# Editing a nanobody against an Hpt domain protein

The target is an Hpt domain protein from Pirellulaceae: MNETQKARFSEALSRLAGDEEMLLILADIAIEDLPPMVVHLSEQLADDELTSAAATAHAMKGLLSSFETGTPTSELQALINAARSGNTSEAQALYTKTKPAIEQLLAEIETLVQNNQPS

The starting nanobody, numbered sequentially rather than by an antibody scheme: EVQLVESGGGVVQPGGSLRLSCAASGFTVSSYAMYWYRQAAGIERELIAAIRKSGKILYVDSVKGRFTISRDNSENTMYLQMNSLRAEDTGLYYCATVIIGSDGEIRRYWGQGTLVTVSS

Co-folded model of the target and the binder:
């Protein structure tokens, strides 16, 4: 990992005791799993499928927590709570607000894999 | 319960071949990325090959072109075909997977390992 990436993910690396290989393994998992989850959550909220939306958001939060425990990952908890409370309008608004930052974090994770992947 | 069991290790001559197996239980091999590691005496385990959920395969340079990773979903098993073996390939070979729970917990599972000895 280069110095910019180490700085961006310094807290994630610290939680892994400095294990860069494990962080890259987790990034590899994330780039496979997160894109469908981002789409599914949008669809579930649009279809008022709040039980499924809460489950998807919870899984996204768990996976993203490997890289970032603060914003935007932490904001998924409010979305989960709104969905579990039956508040579709609140859950939709929270996702609309948070989704661009989730997509930016995913792009950073994708760059991490592309720049550090053995061939 | 997640379990991984390696088999197929043994003693071979330089230039020889072996096929290692990693039988999985408690999960489906195509649902998670899976890894081969090796450990020579006095050295930390090193990643040597990986197969992603998508089927994309990664090798370290020292084994590229000699080793082939694959999986068989009907047998729930991952394989490592090792050709053109060298003395430096001697070591304990482990398969592994990493599962991230919805709670964010990272769980790495290892097999017990299978010994490969390359000697004349």
């Amino acid at each position: 990992m280069n110095e910019t990436q180490k700085a961006r993910f310094s807290e994630a690396l610290s939680r892994l005791a400095g294990d860069e290989e494990m962080l890259l393994i987790l990034a590899d998992i994330a780039i496979e799993d997160l894109p469908p989850m981002v789409v599914h959550l949008s669809e579930q909220l649009a279809d008022d499928e709040l039980t499924s939306a809460a489950a998807t958001a919870h899984a996204m939060k768990g996976l993203l927590s490997s890289f970032e425990t603060g914003t935007p990952t932490s904001e998924l908890q409010a979305l989960i709570n709104a969905a579990r409370s039956g508040n579709t309008s609140e859950a939709q608004a929270l996702y609309t607000k948070t989704k661009p930052a989730i997509e930016q974090l995913l792009a950073e994770i994708e760059t991490l894999v592309q720049n550090n992947q053995p061939s | 319960e997640v379990q991984l069991v390696e088999s197929g290790g043994g003693v071979v001559q330089p230039g020889g071949s072996l096929r290692l197996s990693c039988a999985a239980s408690g999960f489906t091999v195509s649902s998670y990325a899976m890894y081969w590691y090796r450990q020579a005496a006095g050295i930390e385990r090193e990643l040597i090959a990986a197969i992603r959920k998508s089927g994309k395969i990664l090798y370290v340079d020292s084994v590229k072109g000699r080793f082939t990773i694959s999986r068989d979903n009907s047998e729930n098993t991952m394989y490592l075909q090792m050709n053109s073996l060298r003395a430096e390939d001697t070591g304990l070979y482990y398969c592994a997977t990493v599962i991230i729970g919805s709670d964010g917990e990272i769980r790495r599972y290892w097999g017990q390992g299978t010994l490969v000895t390359v000697s004349s």

All structures and changes in binding described here are computed predictions, and none has been measured.

## CDR2 and CDR3

What happens when the binder receives R52Q, L58F and G101V together?

The combination is predicted to be severely damaging, so the starting design remains the baseline. In that design's CDR2, Arg52 lies against the target's Asp28 and forms a salt bridge with it, while Leu58 rests on the target's Gln117. Gly101 in CDR3 just grazes the target's Gly62. The variant cannot be placed reliably on the target. Losing the charge pair is a plausible cause, but the three edits cannot be separated.

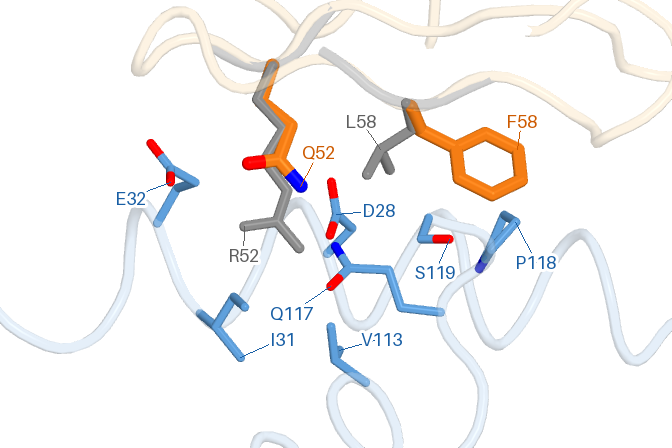
R52Q and L58F are laid onto the earlier pose, with old side chains gray, new ones orange and target residues, including Asp28 and Gln117, blue. Here and below, any dashes link polar atoms that lie close in one sampled model; the discussion ignores those that don't recur across predictions.

How does the binder respond to I57T in CDR2 with S102D in CDR3?

This pair is predicted to be advantageous, and both edits enter the baseline. Position 57 has no lasting target contact before or after. Asp102 keeps the backbone hydrogen bond that serine made to the target's His58, and now also packs against that residue. The closer fit may explain the gain, though neither edit is tested alone.

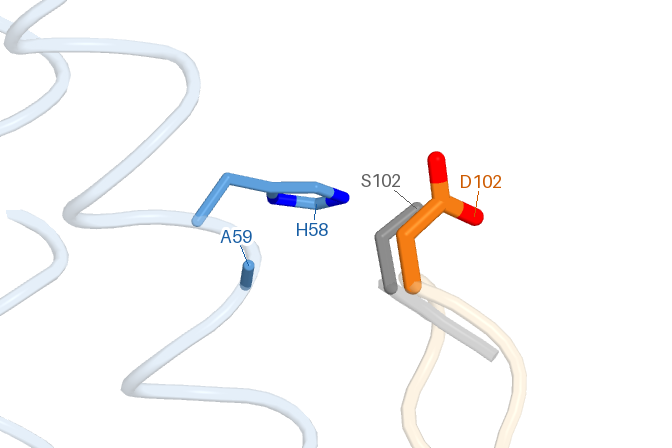
S102D is shown with the target's His58 and Ala59.

What follows from combining S54N, L58I and V98L?

Heavy damage is predicted, and the edits are dropped. In the baseline, the binder's Ser54 hydrogen-bonds to the target's Glu32, and Leu58 meets the target's Gln117. Val98 in CDR3 sits on a hydrophobic helical patch formed by the target's Met22, Ile25 and Ile29. Larger side chains at 54 or 98 might crowd these sites, but the variant has no dependable pose to confirm this.

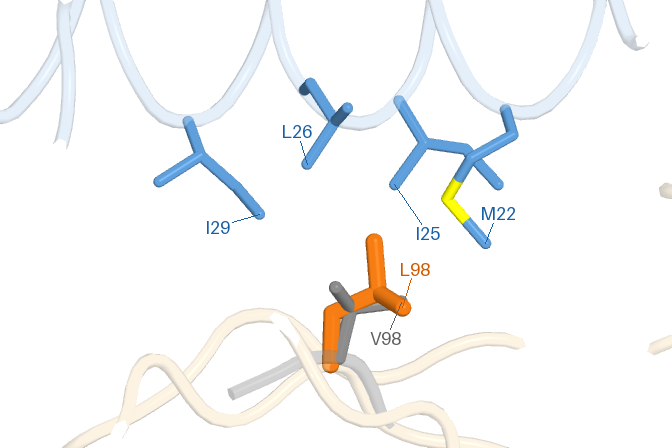
V98L is laid onto the earlier pose beside the target's Met22, Ile25, Leu26 and Ile29.

What does the single CDR3 edit R108N do?

It is predicted to be highly damaging, so Arg108 stays. The arginine forms a salt bridge with the target's Asp19 and lies along its Met22, whereas asparagine only brushes Met22. Two framework contacts also disappear: Tyr37's hydrogen bond to the target's Glu21 and Lys64's packing against the target's Ser119. A short, neutral side chain apparently lacks the reach and charge that this site favors.

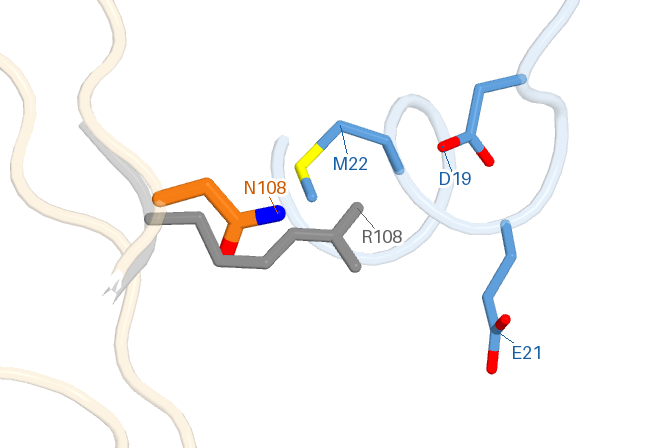
R108N is shown with the target's Asp19, Glu21 and Met22.

How does L58K, which puts a positive charge into CDR2, fare?

The edit is predicted to be advantageous and is carried forward. Position 58 trades its packing on the target's Gln117 for a salt bridge with Asp28. The binder's Arg52 shifts its packing from Asp28 to the target's Ile31, while framework residues Val60 and Lys64 stop packing on the target's Pro118 and Ser119. A second positive partner for Asp28 seems worth more than these contacts with the target's tail.

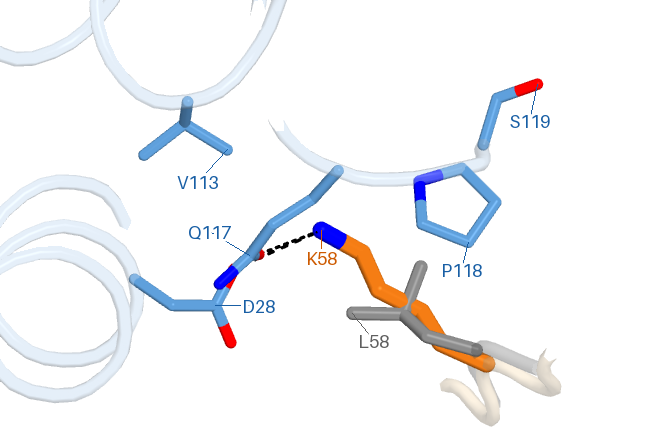
L58K appears with the target's Asp28, Gln117, Pro118 and Ser119.

What comes of shortening a CDR3 side chain with I100V?

This variant is predicted to be advantageous and becomes the baseline. Ile100 touches the target's Leu26 and Ile29, whereas Val100 settles against its Leu63. The binder's Asp102 loses its backbone hydrogen bond to the target's His58, so the gain is not a simple matter of added contacts. Valine may fit this hydrophobic surface more comfortably.

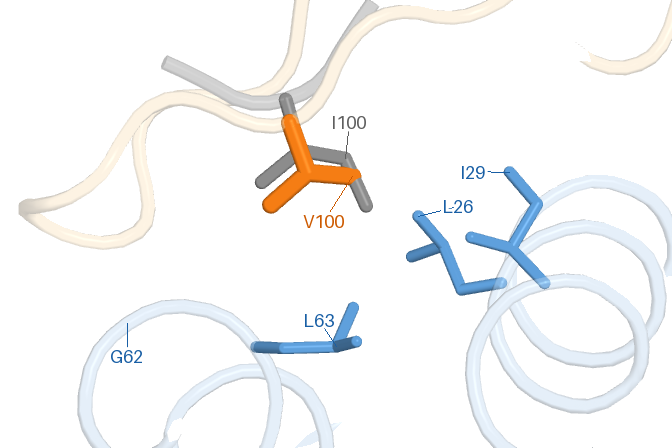
I100V is shown among the target's Leu26, Ile29, Gly62 and Leu63.

What is the joint effect of K58R, D102W and I106L?

Together they are predicted to be very damaging, and the baseline stands. Before the edits, the binder's Lys58, Asp102 and Ile106 engage the target's Asp28, His58 and Leu26, respectively. Afterward, no trustworthy binding arrangement emerges. Replacing a small acid with bulky tryptophan is the most drastic change, but arginine and leucine also alter shape, so the cause stays open.

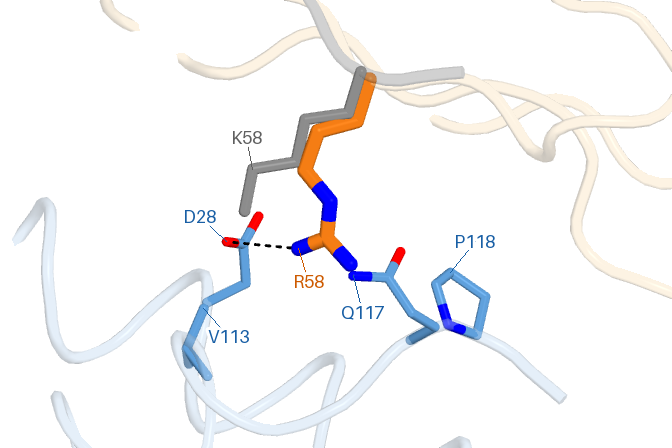
K58R is shown with the target's Asp28, Val113, Gln117 and Pro118.

What about I106V alone?

It is predicted to be tolerated, with no clear change, and is not adopted here. Like isoleucine, valine at this CDR3 position rests on the target's Leu26, which suggests that the extra carbon contributes little.

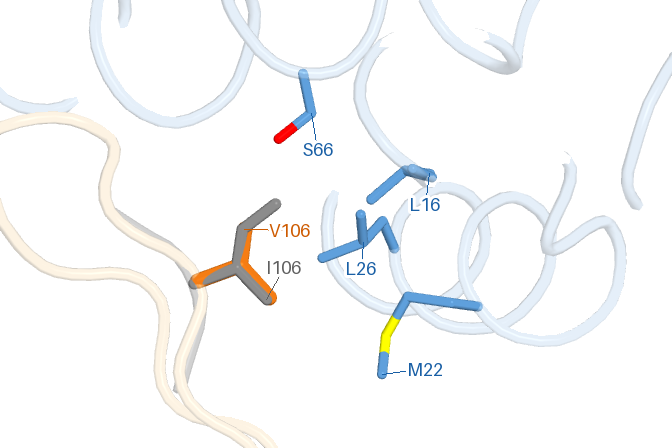
I106V appears with the target's Leu16, Met22, Leu26 and Ser66.

## CDR1 alongside the other loops

Where do Y35G, R52Y and S54N leave the binder?

The set is predicted to be strongly damaging and is discarded. In the baseline, Tyr35 of CDR1 covers the target's Ile25. Arg52 pairs with the target's Asp28 and leans on its Ile31 and Glu32, while Ser54 hydrogen-bonds to that same glutamate. The variant's placement is too uncertain to assign contacts. Removing an aromatic ring, removing a charge and lengthening a polar side chain could each contribute.

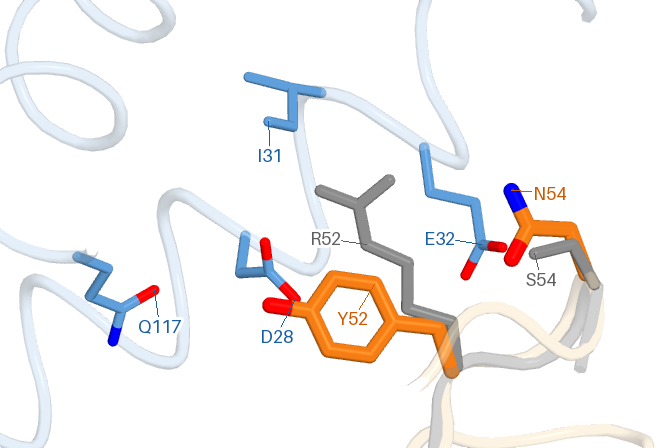
R52Y and S54N are laid onto the earlier pose near the target's Asp28, Ile31 and Glu32.

How does T28S in CDR1 behave when paired with I106V?

The pair is predicted to be tolerated, leaving the baseline as it is. Neither threonine nor serine at binder position 28 holds a steady contact, and Val106 keeps the packing on the target's Leu26. The binder's Asp102 regains its backbone hydrogen bond to the target's His58, without evident benefit.

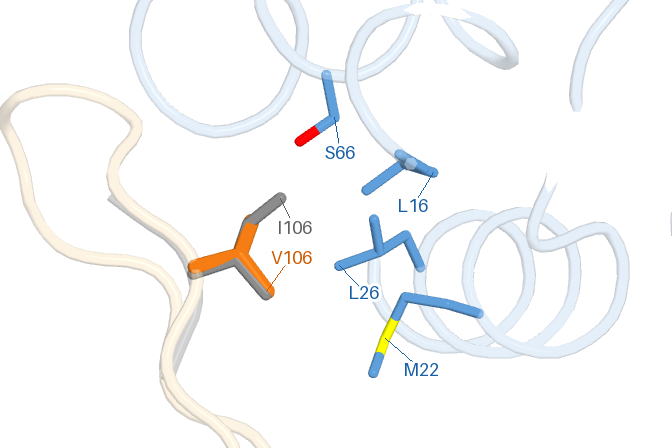
The I106V edit of this pair is shown near the target's Met22 and Leu26.

## Around the charged residues of CDR2 and CDR3

What does removing a CDR3 charge through R107T do?

The prediction is that it is tolerated, and the baseline is unchanged. Neither side chain engages the target consistently, which probably explains why this arginine can be replaced more easily than its neighbor Arg108.

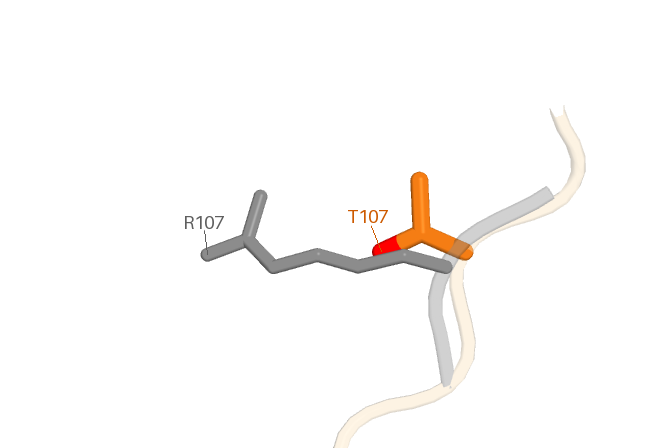
R107T is shown with no target residue close enough to draw.

And what does removing a CDR2 charge through K56G do?

This too is predicted to be tolerated, and it is not kept. Position 56 makes no persistent target contact as either lysine or glycine. The backbone hydrogen bond from the binder's Asp102 to the target's His58 returns, again with no clear gain.

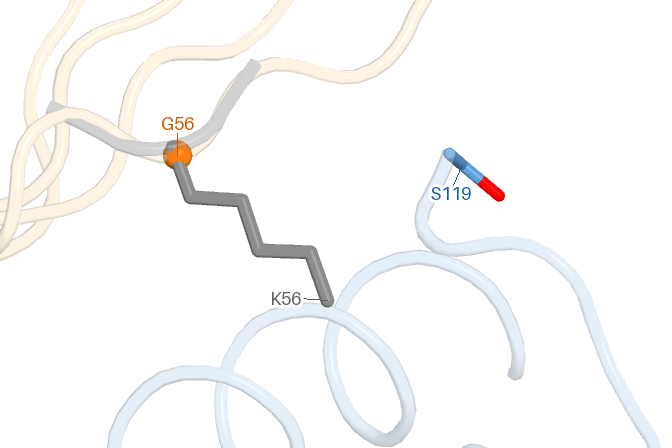
K56G is shown with the target's Ser119.

How does an aromatic ring, introduced by R108Y, compare with arginine?

Severe damage is predicted, so the baseline keeps Arg108 and its contacts with the target's Asp19 and Met22. The variant finds no convincing position on the target. Tyrosine could in principle pack against methionine, but it cannot form a salt bridge. Taken with R108N, this suggests that bulk is not enough without the positive charge.

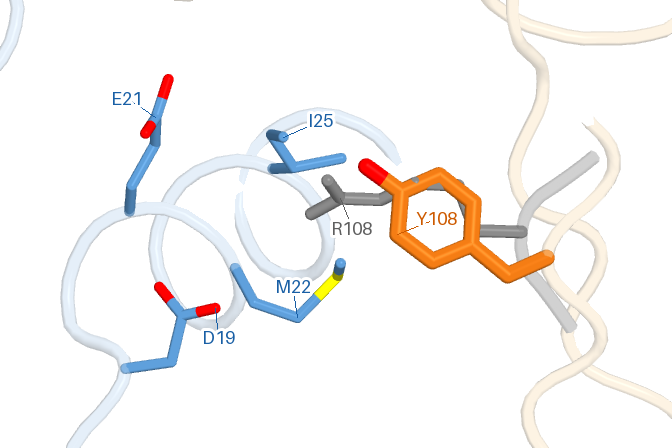
R108Y appears with the target's Asp19, Glu21, Met22 and Ile25.

What happens when K56G and I106V are combined?

They are predicted to be tolerated together, as they are separately, and the baseline holds. Gly56 has no steady partner, Val106 stays on the target's Leu26, and Asp102 recovers its backbone hydrogen bond to the target's His58. That bond seems to come and go with little consequence.

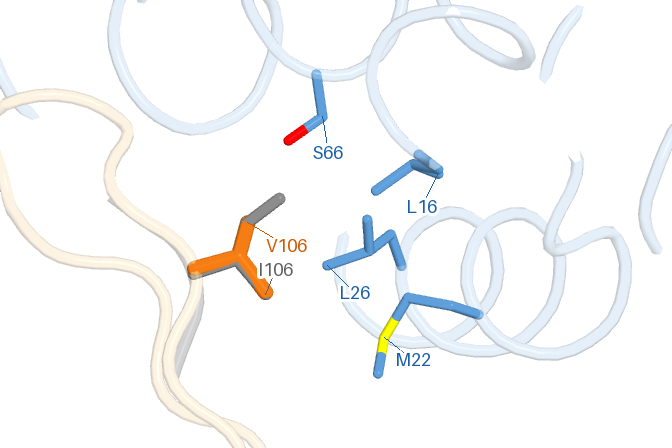
The I106V edit of this combination is shown near the target's Leu16, Met22 and Leu26.

What is the result of reversing a charge with K58E?

The reversal is predicted to be greatly damaging, and Lys58 is retained. Its salt bridge with the target's Asp28 gives way to two negative charges side by side, which probably repel. Lysine outperforms leucine here and glutamate falls far below lysine, as expected if this position responds to the charge on Asp28.

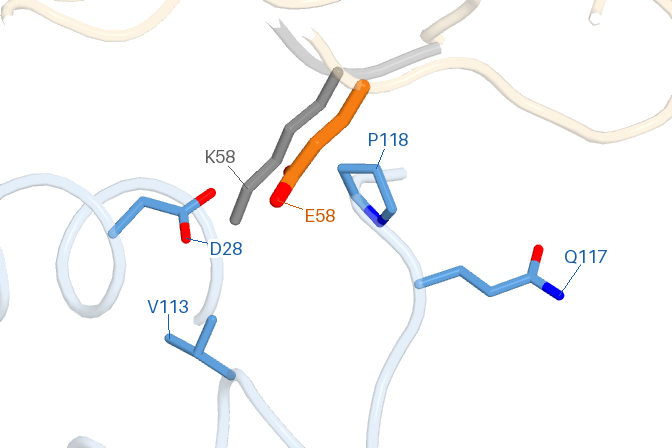
K58E is shown with the target's Asp28, Val113, Gln117 and Pro118.

How do the CDR3 edits G101T, I106V and R107T act together?

The variant is predicted to be advantageous, and all three edits join the baseline. Thr101 gives up glycine's faint touch on the target's Gly62 and, like Thr107, has no stable contact. Val106 still meets the target's Leu26. Nearby, the target's His58 gains a backbone hydrogen bond with the binder's Asp102 and a hydrogen bond with Asp103. Since I106V and R107T are each neutral alone, Thr101 may be reshaping the loop, but a joint effect is also possible.

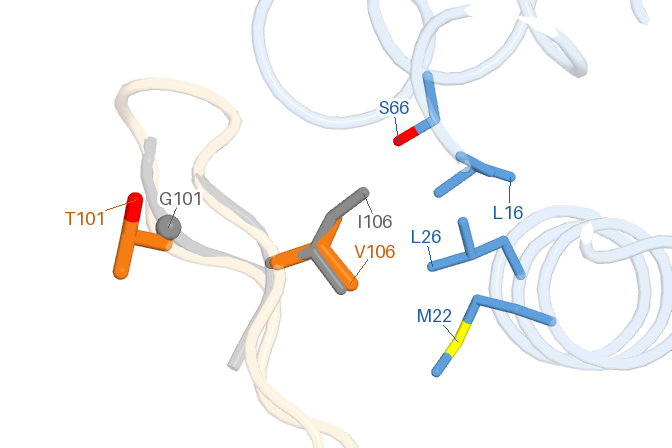
I106V and G101T are shown with the target's Leu16, Met22, Leu26 and Ser66.

## The whole interface

The best design carries I57T, L58K, I100V, G101T, S102D, I106V and R107T. Its interface is modelled with confidence, and it is predicted to bind far better than the starting design.

Its sequence is: EVQLVESGGGVVQPGGSLRLSCAASGFTVSSYAMYWYRQAAGIERELIAAIRKSGKTKYVDSVKGRFTISRDNSENTMYLQMNSLRAEDTGLYYCATVIVTDDGEVTRYWGQGTLVTVSS

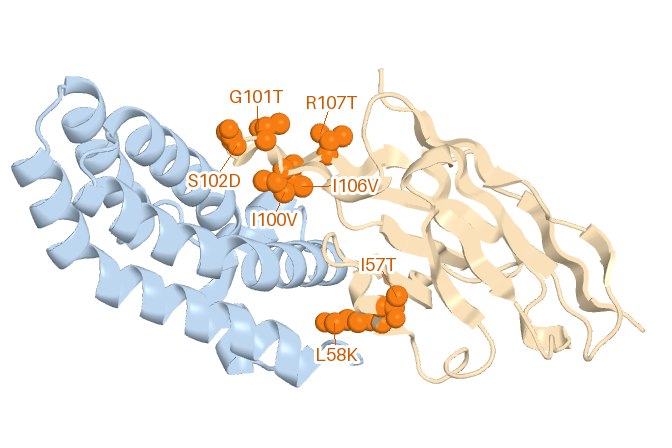
The final complex shows the target in pale blue and the binder in pale orange, with side chains that differ from the start as orange spheres.

The predictions favor positive side chains facing this target's acids: Arg108 at Asp19 and Glu21, Lys58 and Arg52 at Asp28, and Lys53 at Asp33. Single edits support the choices at 58 and 108, while the others rest mainly on modelled contacts.

On the target's hydrophobic patch, they favor compact, branched side chains: Val98 on Met22, Ile25 and Ile29, Val100 on Leu63, and valine or isoleucine at 106 on Leu26. The binder's Tyr35 adds aromatic packing on Ile25. Polar binder residues complete the interface through hydrogen bonds, with Tyr37 reaching the target's Glu21, Ser54 its Glu32, and Asp102 and Asp103 its His58. Binder positions 28, 56 and 107 appear more forgiving.

The predictions argue against an acid at 58 or a neutral replacement for Arg108. They also suggest caution about removing Tyr35 or Arg52, or placing larger side chains at 54, 98 or 102, although those changes were tried only in combinations.